Substitutions in an antibody Fv designed against FlgB

The target is the flagellar basal body rod protein FlgB from Alphaproteobacteria: MDPVSSAVLAKALDGLSRRMEVIASNIANANSPGFRPQQVRFEEALRLAAEQDAAAIAAVPIRVESAPATMGGEVRMDLEVLSASQTAGRYSAMLGLLGRELELSRIAVNGGQS

The starting Fv, with heavy chain (HC) and light chain (LC) each numbered sequentially: VH: QVQLQQSGADLVRPGASVKLSCTASGFPVKLINIHWVKQRPEQGLEWIGRIFSVTGHIKYAPKFQDKATLTADTSSNTAYLQLSSLTSEDTAVYYCGRGGSLDSWGQGTTLTVSS VL: DIVMTQSQKLMSTSVGDRVSITCKASQIVSNRLAWYQQKPGQSPKPLIYLASTRHTGVPDRFTGSGSGTDFTLTINNVQSDDLADYFCLQYNSLPFTFGAGTKLELK

Computed backbone of the complex, before any changes:
């Protein structure tokens, strides 16, 4: 895998993993008085950095921010569950790409007889 | 070895639609911005749009917004450019390119729209 | 849209010469400028990205310079294999835009 693809994959895995953690925290605290839900944003910065190079991609921050205001800032369980499902699906897809890349690299090392 | 292999030349009638393919080797098409470019002798090179599948971002140049549709299929590692309502103005060579600097180009697909 | 202007459409040269091809942007594009070589019937070949960085395998005689709006591709010690069209691309702002090209031919 080329350096840019590897950097995108690594950043996406990090961002999605962090997003899953934040969603789990939102769900766990859904009934806690005063709790304000959070969200993870990284995709727009990743898109822009991916037009440049691997160094730009590595520098993309994975930011945890307050979620947009709702009625009183409450946790919407139905939206958190949907986001969790979507995030898990995307994470699984990225792991599949990583698995394929690792298998291709193992084949290349073995085929090189070195 | 990064390579982009495009579908073969096509001859189509006005009013039809066509779907041009661009298959990547050496990198996953999902993880890289894939750009499409139109080339005509008198009008030069024109950027059509870009797809970044990992985030779902797609952007079109304004003149192609009602003409082109960009998609990608991760299982076949292939990006697609669909052109609709074809006219003689769509006769051109179409390229796919990798990344913002277009550091790898497909070999081009010649599309001829003729009655 | 940012207009990329290559003021010379055709340049005549001799083997061994030094040639400079210019590209001017209508707005600042920082260093997000690339150069390509294209021969008849072939896809463009990348030469330079980030204004001055050569792609792997591109000979040292190809040099990119400039920033902001004014950019130059210099070919030192021109060889017969260098006879082609050369064009620039700005990839700073969408839509990406190309220069119209400069054809390099023998005298």
């Amino acid at each position: 895998m080329d350096p840019v693809s590897s950097a995108v994959l690594a950043k996406a895995l990090d961002g999605l993993s962090r997003r899953m953690e934040v969603i789990a925290s939102n769900i766990a605290n859904a009934n806690s008085p005063g709790f304000r839900p959070q969200q993870v944003r990284f995709e727009e910065a990743l898109r822009l950095a991916a037009e440049q190079d691997a160094a730009a991609i590595a520098a993309v921050p994975i930011r945890v921010e307050s979620a947009p205001a709702t009625m009183g800032g409450e946790v919407r369980m139905d939206l958190e569950v949907l986001s969790a499902s979507q995030t898990a699906g995307r994470y699984s897809a990225m792991l599949g790409l990583l698995g394929r890349e690792l298998e291709l690299s193992r084949i290349a090392v073995n085929g090189g007889q070195s | 070895q990064v390579q982009l292999q495009q579908s073969g030349a096509d001859l189509v009638r006005p009013g039809a639609s066509v779907k041009l393919s661009c298959t990547a080797s050496g990198f996953p098409v999902k993880l890289i911005n894939i750009h499409w470019v139109k080339q005509r002798p008198e009008q030069g090179l024109e950027w059509i749009g870009r797809i970044f599948s990992v985030t779902g971002h797609i952007k079109y140049a304004p003149k192609f917004q009602d003409k082109a549709t960009l998609t990608a299929d991760t299982s076949s590692n292939t990006a697609y450019l669909q052109l609709s309502s074809l006219t003689s103005e769509d006769t051109a060579v179409y390229y796919c390119g990798r990344g913002g600097s277009l550091d790898s180009w497909g070999q081009g697909t010649t599309l001829t729209v003729s009655s | 849209d940012i207009v990329m202007t290559q003021s010379q459409k055709l340049m005549s040269t001799s083997v061994g010469d030094r040639v400079s091809i210019t590209c001017k942007a209508s707005q600042i594009v920082s260093n997000r400028l690339a150069w390509y070589q294209q021969k008849p019937g072939q896809s463009p070949k990348p030469l330079i990205y980030l204004a001055s960085t050569r792609h792997t395998g591109v000979p040292d005689r190809f040099t990119g310079s400039g920033s902001g709006t004014d950019f130059t591709l210099t070919i030192n010690n021109v060889q017969s294999d260098d006879l082609a069209d050369y064009f620039c691309l700005q990839y700073n702002s969408l839509p990406f835009t190309f220069g119209a090209g400069t054809k390099l031919e023998l005298k």

All structures and binding outcomes here are computed predictions, not measurements.

What would you expect HC Gly26Leu, Phe27Leu, Phe52Val and Gly100Arg to do to binding? In the starting design, our reference, HC Gly26 grazes target Asp2, Phe27 grazes Asp2 and Ser5, and Gly100 makes a backbone hydrogen bond to Glu51. HC Phe52 rests against target Val8, Leu46, Arg47 and Ala50.

They are predicted to weaken it greatly. The candidate has no reliable pose, so its contacts are unknown. Valine may be too small to replace the ring at HC 52.

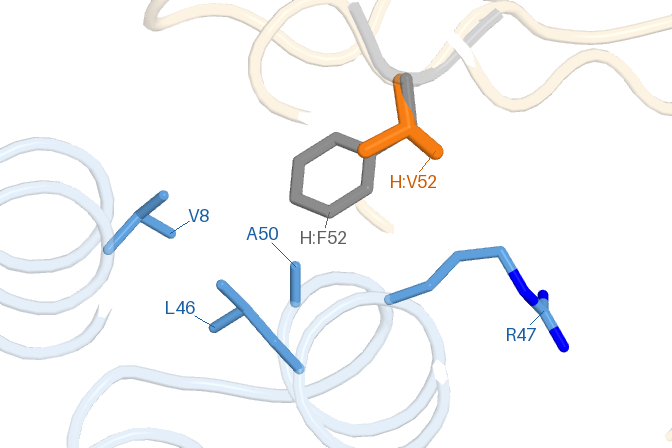
HC Phe52Val overlaid on the reference pose by target Val8, Leu46, Arg47 and Ala50, with the old side chain gray, the new orange and the target blue. In every panel, a dashed line is a polar contact in that particular model; a bond that most other predictions lack is treated as absent in the text.

Would you expect HC Phe27Gln and Thr55Gln to loosen the hold on the target? The phenylalanine skims target Asp2 and Ser5, and the threonine leans on Glu43.

Yes, the predicted hold is far looser, with no trustworthy pose. The contacts do not explain this, though HC Phe27 might support its own loop.

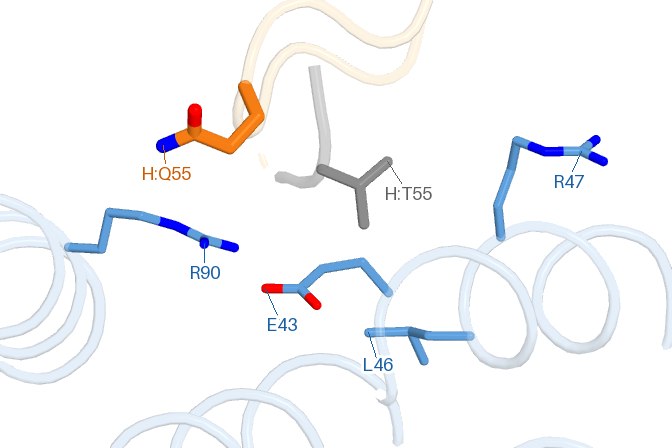
HC Thr55Gln overlaid near target Glu43, Leu46, Arg47 and Arg90.

Is a candidate with HC Ile32Leu and Arg98Gly a better binder, worse or equivalent? The isoleucine lies against target Val4 and Ser5, and the arginine forms a salt bridge with Asp2.

Much worse, by prediction, and its placement is uncertain. Glycine cannot pair with a charge, which may explain part of the loss.

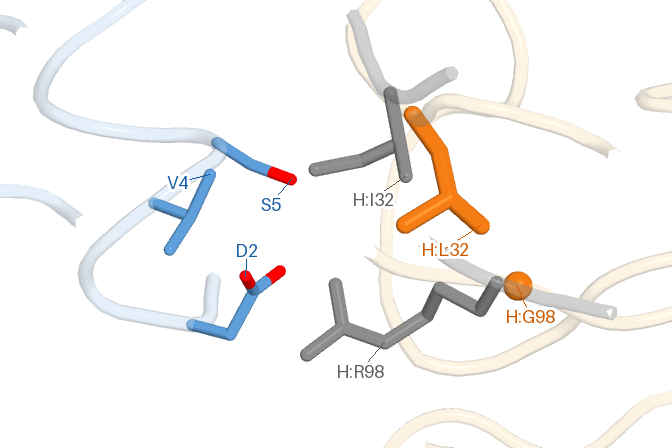
HC Ile32Leu and Arg98Gly overlaid near target Asp2, Val4 and Ser5.

What might LC Tyr91Arg and Phe96Tyr do to predicted binding strength? Both original rings only brush target Glu51.

They are expected to weaken it, and no clear pose emerges. Such faint contacts explain little, but these positions often help the two antibody chains fit together.

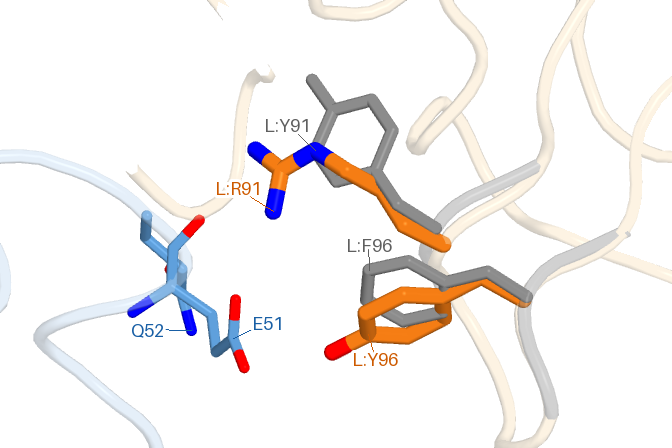
LC Tyr91Arg and Phe96Tyr overlaid near target Glu51 and Gln52.

Would HC Arg50Lys and Phe52Thr loosen the hold? The arginine bridges to target Glu51 while sitting near the like-charged Arg47. The phenylalanine covers Val8, Leu46, Arg47 and Ala50.

Yes, the modelled hold loosens greatly and the pose is unresolved. Lysine keeps the charge, so the cause may be its different geometry or the missing ring.

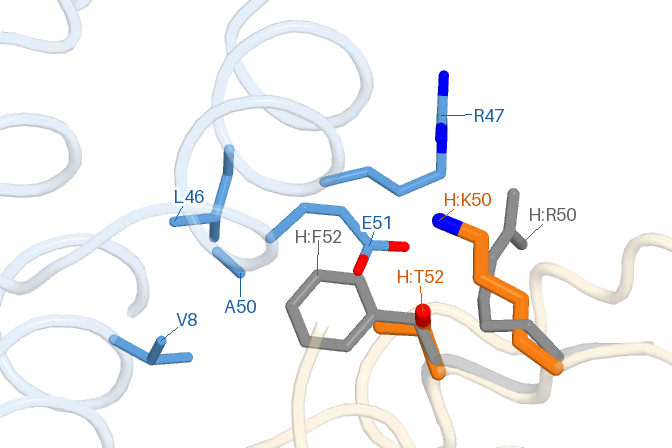
HC Phe52Thr and Arg50Lys overlaid near target Val8, Leu46, Arg47, Ala50 and Glu51.

How do you rate HC Leu31Ile with Gly99Leu: better, worse or equivalent? HC Leu31 nestles among target Met1, Ser5, Val8, Leu9 and Leu97, while HC Gly99 hardly reaches Glu51.

A far worse predicted binder, lacking a dependable pose. Isoleucine branches nearer the backbone and may fit poorly, or leucine may crowd the glycine's loop.

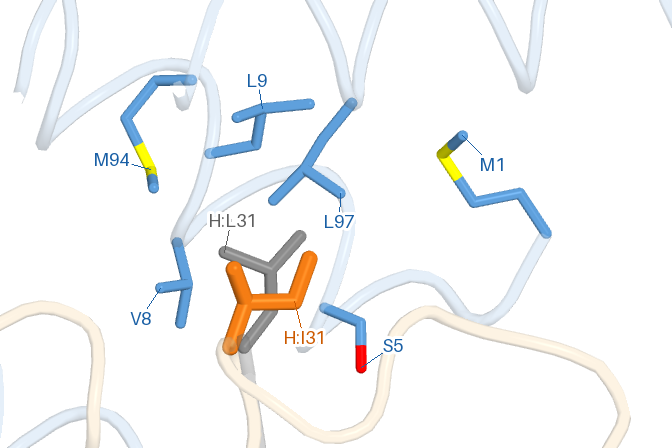
HC Leu31Ile near target Met1, Ser5, Val8, Leu9, Met94 and Leu97.

What effect would you expect from HC Phe27Tyr, Phe52Met, Arg98Lys and Gly99Leu? In the reference, these residues respectively graze target Asp2 and Ser5, cover the patch around Leu46, pair with Asp2 and brush Glu51.

Predicted binding is much weaker, with no settled pose. Three substitutions are chemically mild, suggesting that shape matters, but the added bulk at HC 99 could also be responsible.

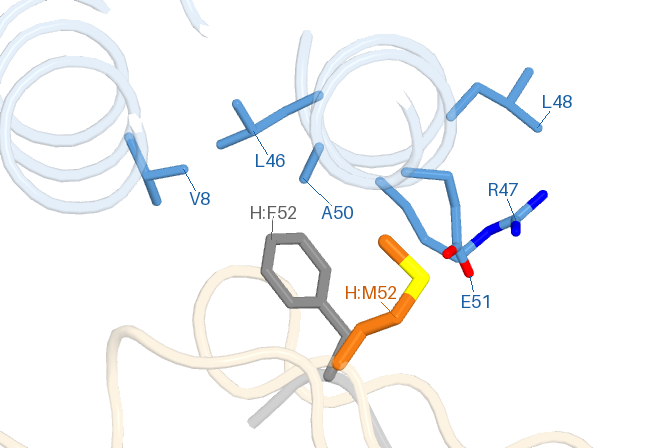
HC Phe52Met overlaid near target Val8, Leu46, Arg47, Leu48, Ala50 and Glu51.

Do HC Gly26Met, Phe27Leu, Gly99Tyr and Gly100Ser loosen the hold? The first two positions skim target Asp2, with HC Phe27 also near Ser5. The other two face Glu51, which bonds to the HC Gly100 backbone.

Yes, by a wide predicted margin, and the pose is unreliable. Glycines allow tight turns, so replacing three may strain the loops.

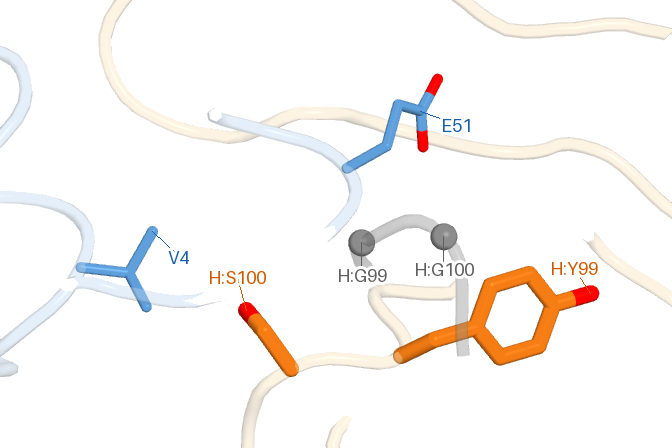
HC Gly100Ser and Gly99Tyr overlaid near target Val4 and Glu51.

Does HC Asn33Ile with LC Asn92Ile make a better, worse or equivalent binder? The HC asparagine sits against target Glu51, and the LC one has no lasting target contact.

Far worse in the prediction, with no credible pose. Both lose a polar amide, but the contacts cannot say which loss matters.

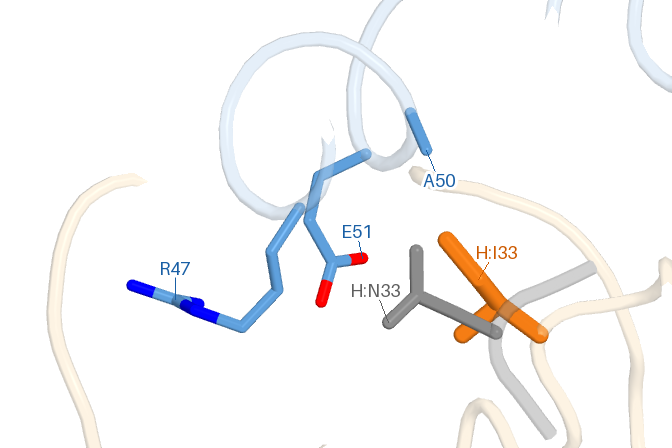
HC Asn33Ile overlaid near target Arg47, Ala50 and Glu51.

What should HC Leu31Thr and Asn33Arg do to binding? The leucine fills the patch around target Val8, Leu9 and Leu97, and the asparagine touches Glu51.

They are predicted to weaken it sharply, leaving the pose in doubt. Threonine offers less nonpolar surface, and arginine may be too long despite the acid nearby.

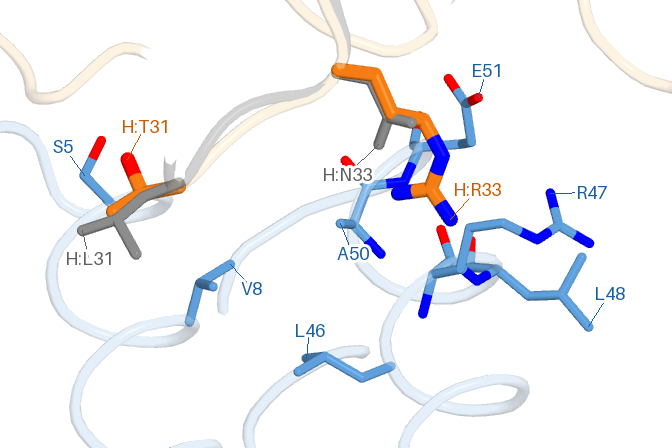
HC Leu31Thr and Asn33Arg overlaid near target Ser5, Val8, Arg47 and Glu51.

Would you expect a looser hold with HC Arg50Phe and Gly100Arg? Both original residues engage target Glu51, through a salt bridge and a backbone hydrogen bond respectively.

Yes, the computed hold is far looser, and no pose is convincing. A positive charge at HC 100 apparently cannot replace the one at HC 50, and may add crowding.

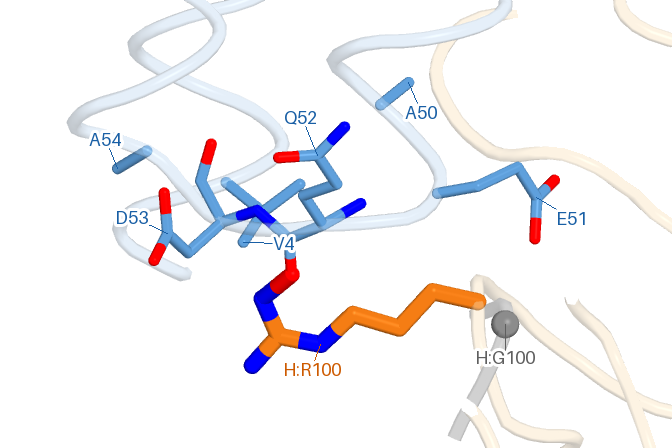
HC Gly100Arg near target Val4, Ala50, Glu51 and Gln52.

Are HC Asn33Ile and LC Arg32Tyr together better, worse or equivalent? The asparagine meets target Glu51, while the arginine lies along Gln52 and hydrogen-bonds to it.

Much worse for predicted binding, with an uncertain pose. Losing a positive charge near target Glu51 may hurt, although neither substitution is tested alone.

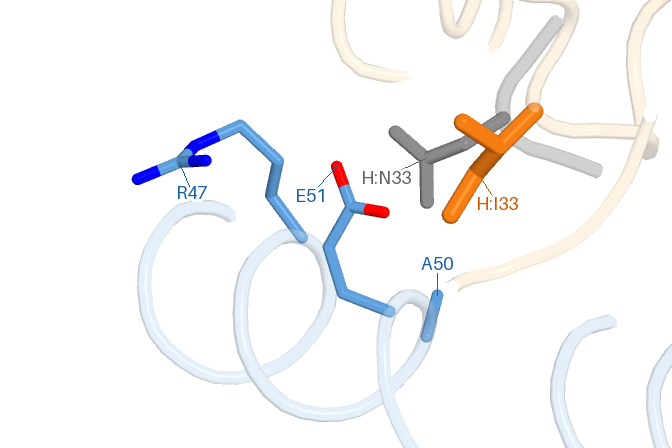
HC Asn33Ile overlaid beside target Arg47, Ala50 and Glu51.

What would you expect of HC Ile32Gln and His57Glu? The isoleucine rests on target Val4 and Ser5. The histidine touches Glu43 and Arg47 and hydrogen-bonds to Glu44.

Predicted binding is stronger, and this candidate becomes the reference. HC Gln32 hydrogen-bonds to target Asp2 and Ser5, and HC Glu57 lies against Arg47 in a salt bridge. These polar matches seem to outweigh the glutamate's closeness to target Glu44 and the loss of HC Phe52's contact with Val8.

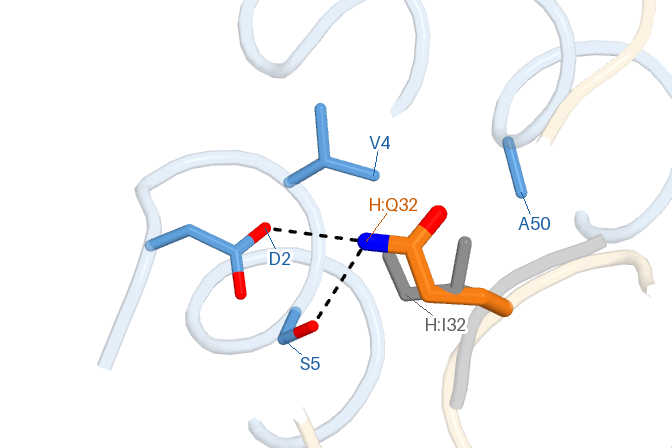
HC Ile32Gln near target Asp2, Val4, Ser5 and Ala50.

Will HC Asn33Glu and Arg98His loosen the hold? The asparagine now touches target Glu51 and hydrogen-bonds to the Arg47 backbone, while the arginine only grazes Asp2.

Yes, the predicted hold weakens greatly, with no firm pose. Adding an acid beside target Glu51 and removing a positive charge near Asp2 could both be costly.

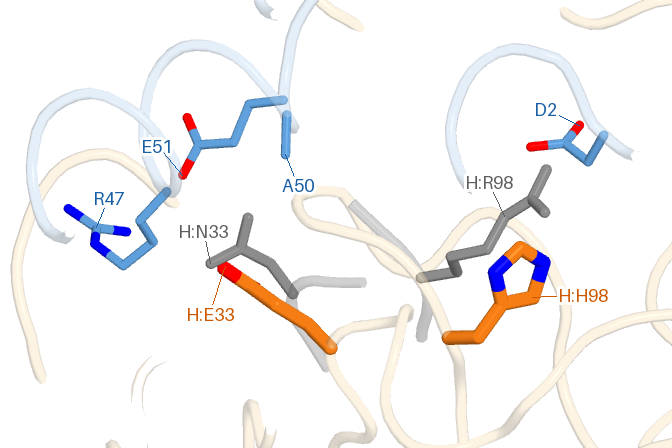
HC Asn33Glu and Arg98His near target Asp2, Arg47, Ala50 and Glu51.

How do HC Pro28Phe and Thr55Asn compare with the reference: better, worse or equivalent? The proline contacts target Met1, and the threonine contacts Glu43.

A better predicted binder, and both are carried into the new reference. HC Phe28 keeps target Met1 and reaches Leu97 and Arg100, while HC Asn55 stays on Glu43. The ring's wider coverage is a plausible reason, though it is not isolated.

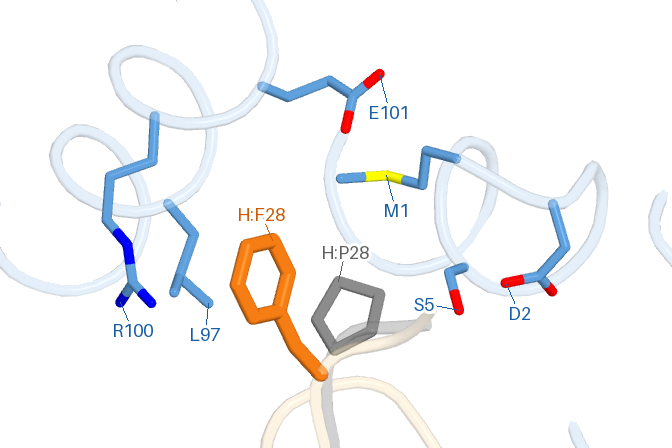
HC Pro28Phe near target Met1, Leu97, Arg100 and Glu101.

What might HC Lys30Val, Asn33Ile and Asn55Ile, with LC Ser30Gly, do to binding? HC Lys30 lies on target Met94 and Leu97, HC Asn33 meets Glu51 and the Arg47 backbone, and HC Asn55 touches Glu43. LC Ser30 has no persistent target contact.

They are predicted to strengthen it, so all four enter the reference. HC Val30 keeps target Leu97, Ile33 settles on Ala50, and Ile55 spans Glu43, Leu46 and Arg47. LC Gly30 stays clear. HC Phe52 and Val54 gain contact with target Val8, although HC Leu31 leaves Met94, and HC His35 and Gly100 lose their hydrogen bonds to Glu51.

Broader nonpolar packing likely compensates. HC Asn33Ile also appears in two candidates predicted to bind far worse, so their other substitutions or the earlier background may explain those losses.

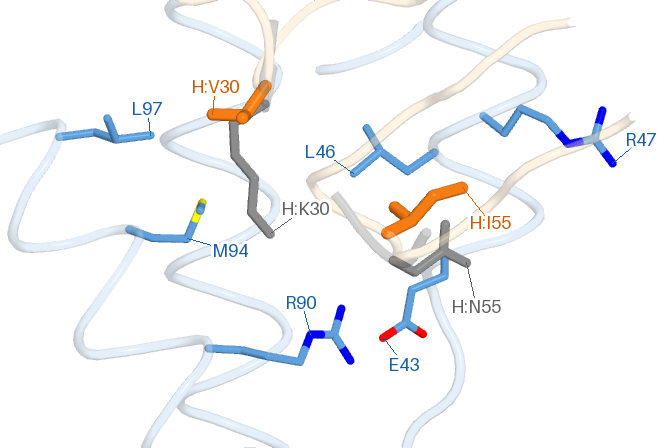
HC Asn55Ile and Lys30Val near target Glu43, Leu46, Arg47, Met94 and Leu97.

Would HC Phe27Ile, Phe52Asn and Arg98Ile, with LC Arg32Lys, loosen the hold? HC Phe27 skims target Asp2 and Ser5, and HC Phe52 covers the Leu46 patch. HC Arg98 pairs with target Asp2, and LC Arg32 now pairs with Glu51.

Yes, the modelled hold is far looser, without a reliable pose. Losing both rings and a salt bridge probably costs too much.

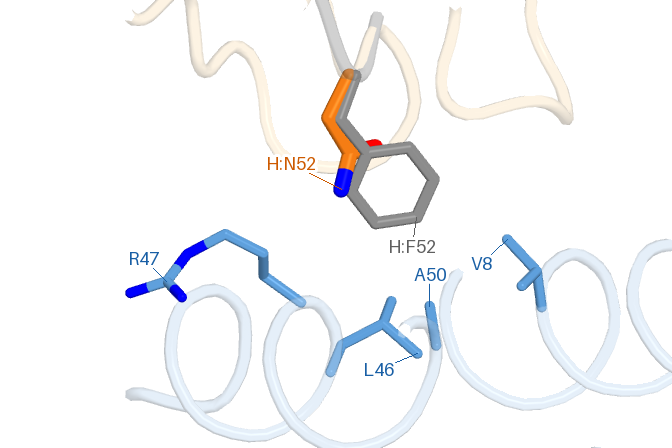
HC Phe52Asn overlaid near target Val8, Leu46, Arg47 and Ala50.

Is HC Leu31Ser with LC Arg32Asn better, worse or equivalent? The leucine sits among target Met1, Ser5, Val8, Leu9 and Leu97, and the arginine bridges to Glu51.

Far worse, by prediction, and the pose is doubtful. Serine likely leaves the nonpolar patch unfilled, and asparagine lacks the charge for a salt bridge.

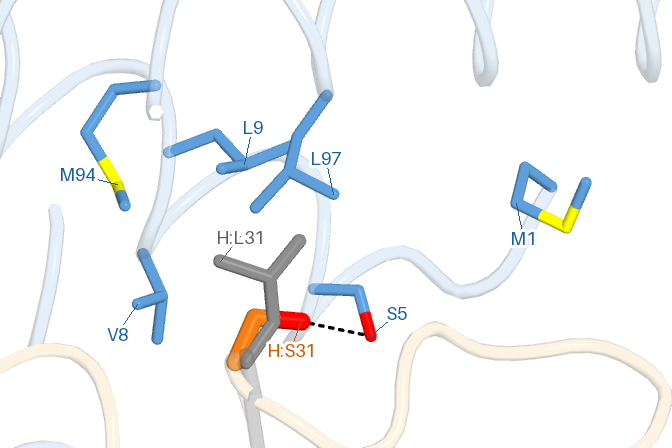
HC Leu31Ser near target Met1, Ser5, Val8, Leu9, Met94 and Leu97.

The best design carries HC Pro28Phe, Lys30Val, Ile32Gln, Asn33Ile, Thr55Ile and His57Glu, plus LC Ser30Gly. It has a confidently modelled interface and is predicted to bind far better than the start: VH: QVQLQQSGADLVRPGASVKLSCTASGFFVVLQIIHWVKQRPEQGLEWIGRIFSVIGEIKYAPKFQDKATLTADTSSNTAYLQLSSLTSEDTAVYYCGRGGSLDSWGQGTTLTVSS VL: DIVMTQSQKLMSTSVGDRVSITCKASQIVGNRLAWYQQKPGQSPKPLIYLASTRHTGVPDRFTGSGSGTDFTLTINNVQSDDLADYFCLQYNSLPFTFGAGTKLELK

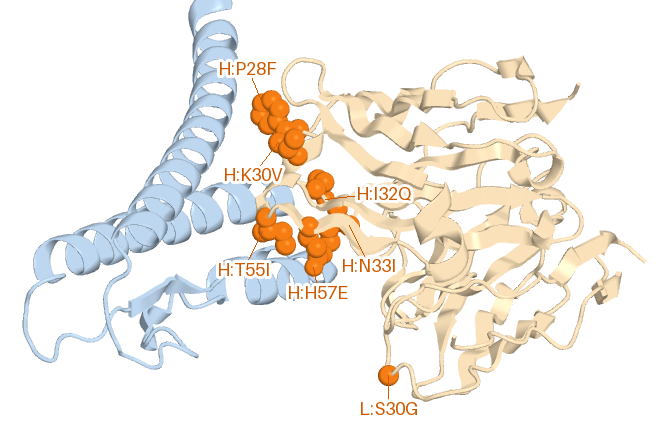
The final complex, with the target pale blue, the binder pale orange and side chains differing from the start as orange spheres.

What does this target want from a binder? The predictions favor nonpolar side chains across its helices. HC Phe28, Val30 and Leu31 cover the surface formed by target Met1, Val8, Leu9 and Leu97. HC Ile33, Phe52 and Ile55 cover the stretch from target Glu43 to Ala50, while HC Val54 touches Val8 and Met94 and makes a backbone hydrogen bond to Arg90.

Around this core, they favor matched polar groups: HC Gln32 for target Asp2 and Ser5, HC Arg98 for Asp2, HC Glu57 for Arg47, and HC Arg50 and LC Arg32 for Glu51.

They disfavor replacing HC Leu31, Phe52 or those arginines, and putting a charge at HC 33. Candidates that alter HC Phe27, Gly26, Gly99 or Gly100, or LC Tyr91 and Phe96, are also predicted to fare worse despite those residues' limited contacts. Since substitutions always come in groups, each single-position preference remains an inference.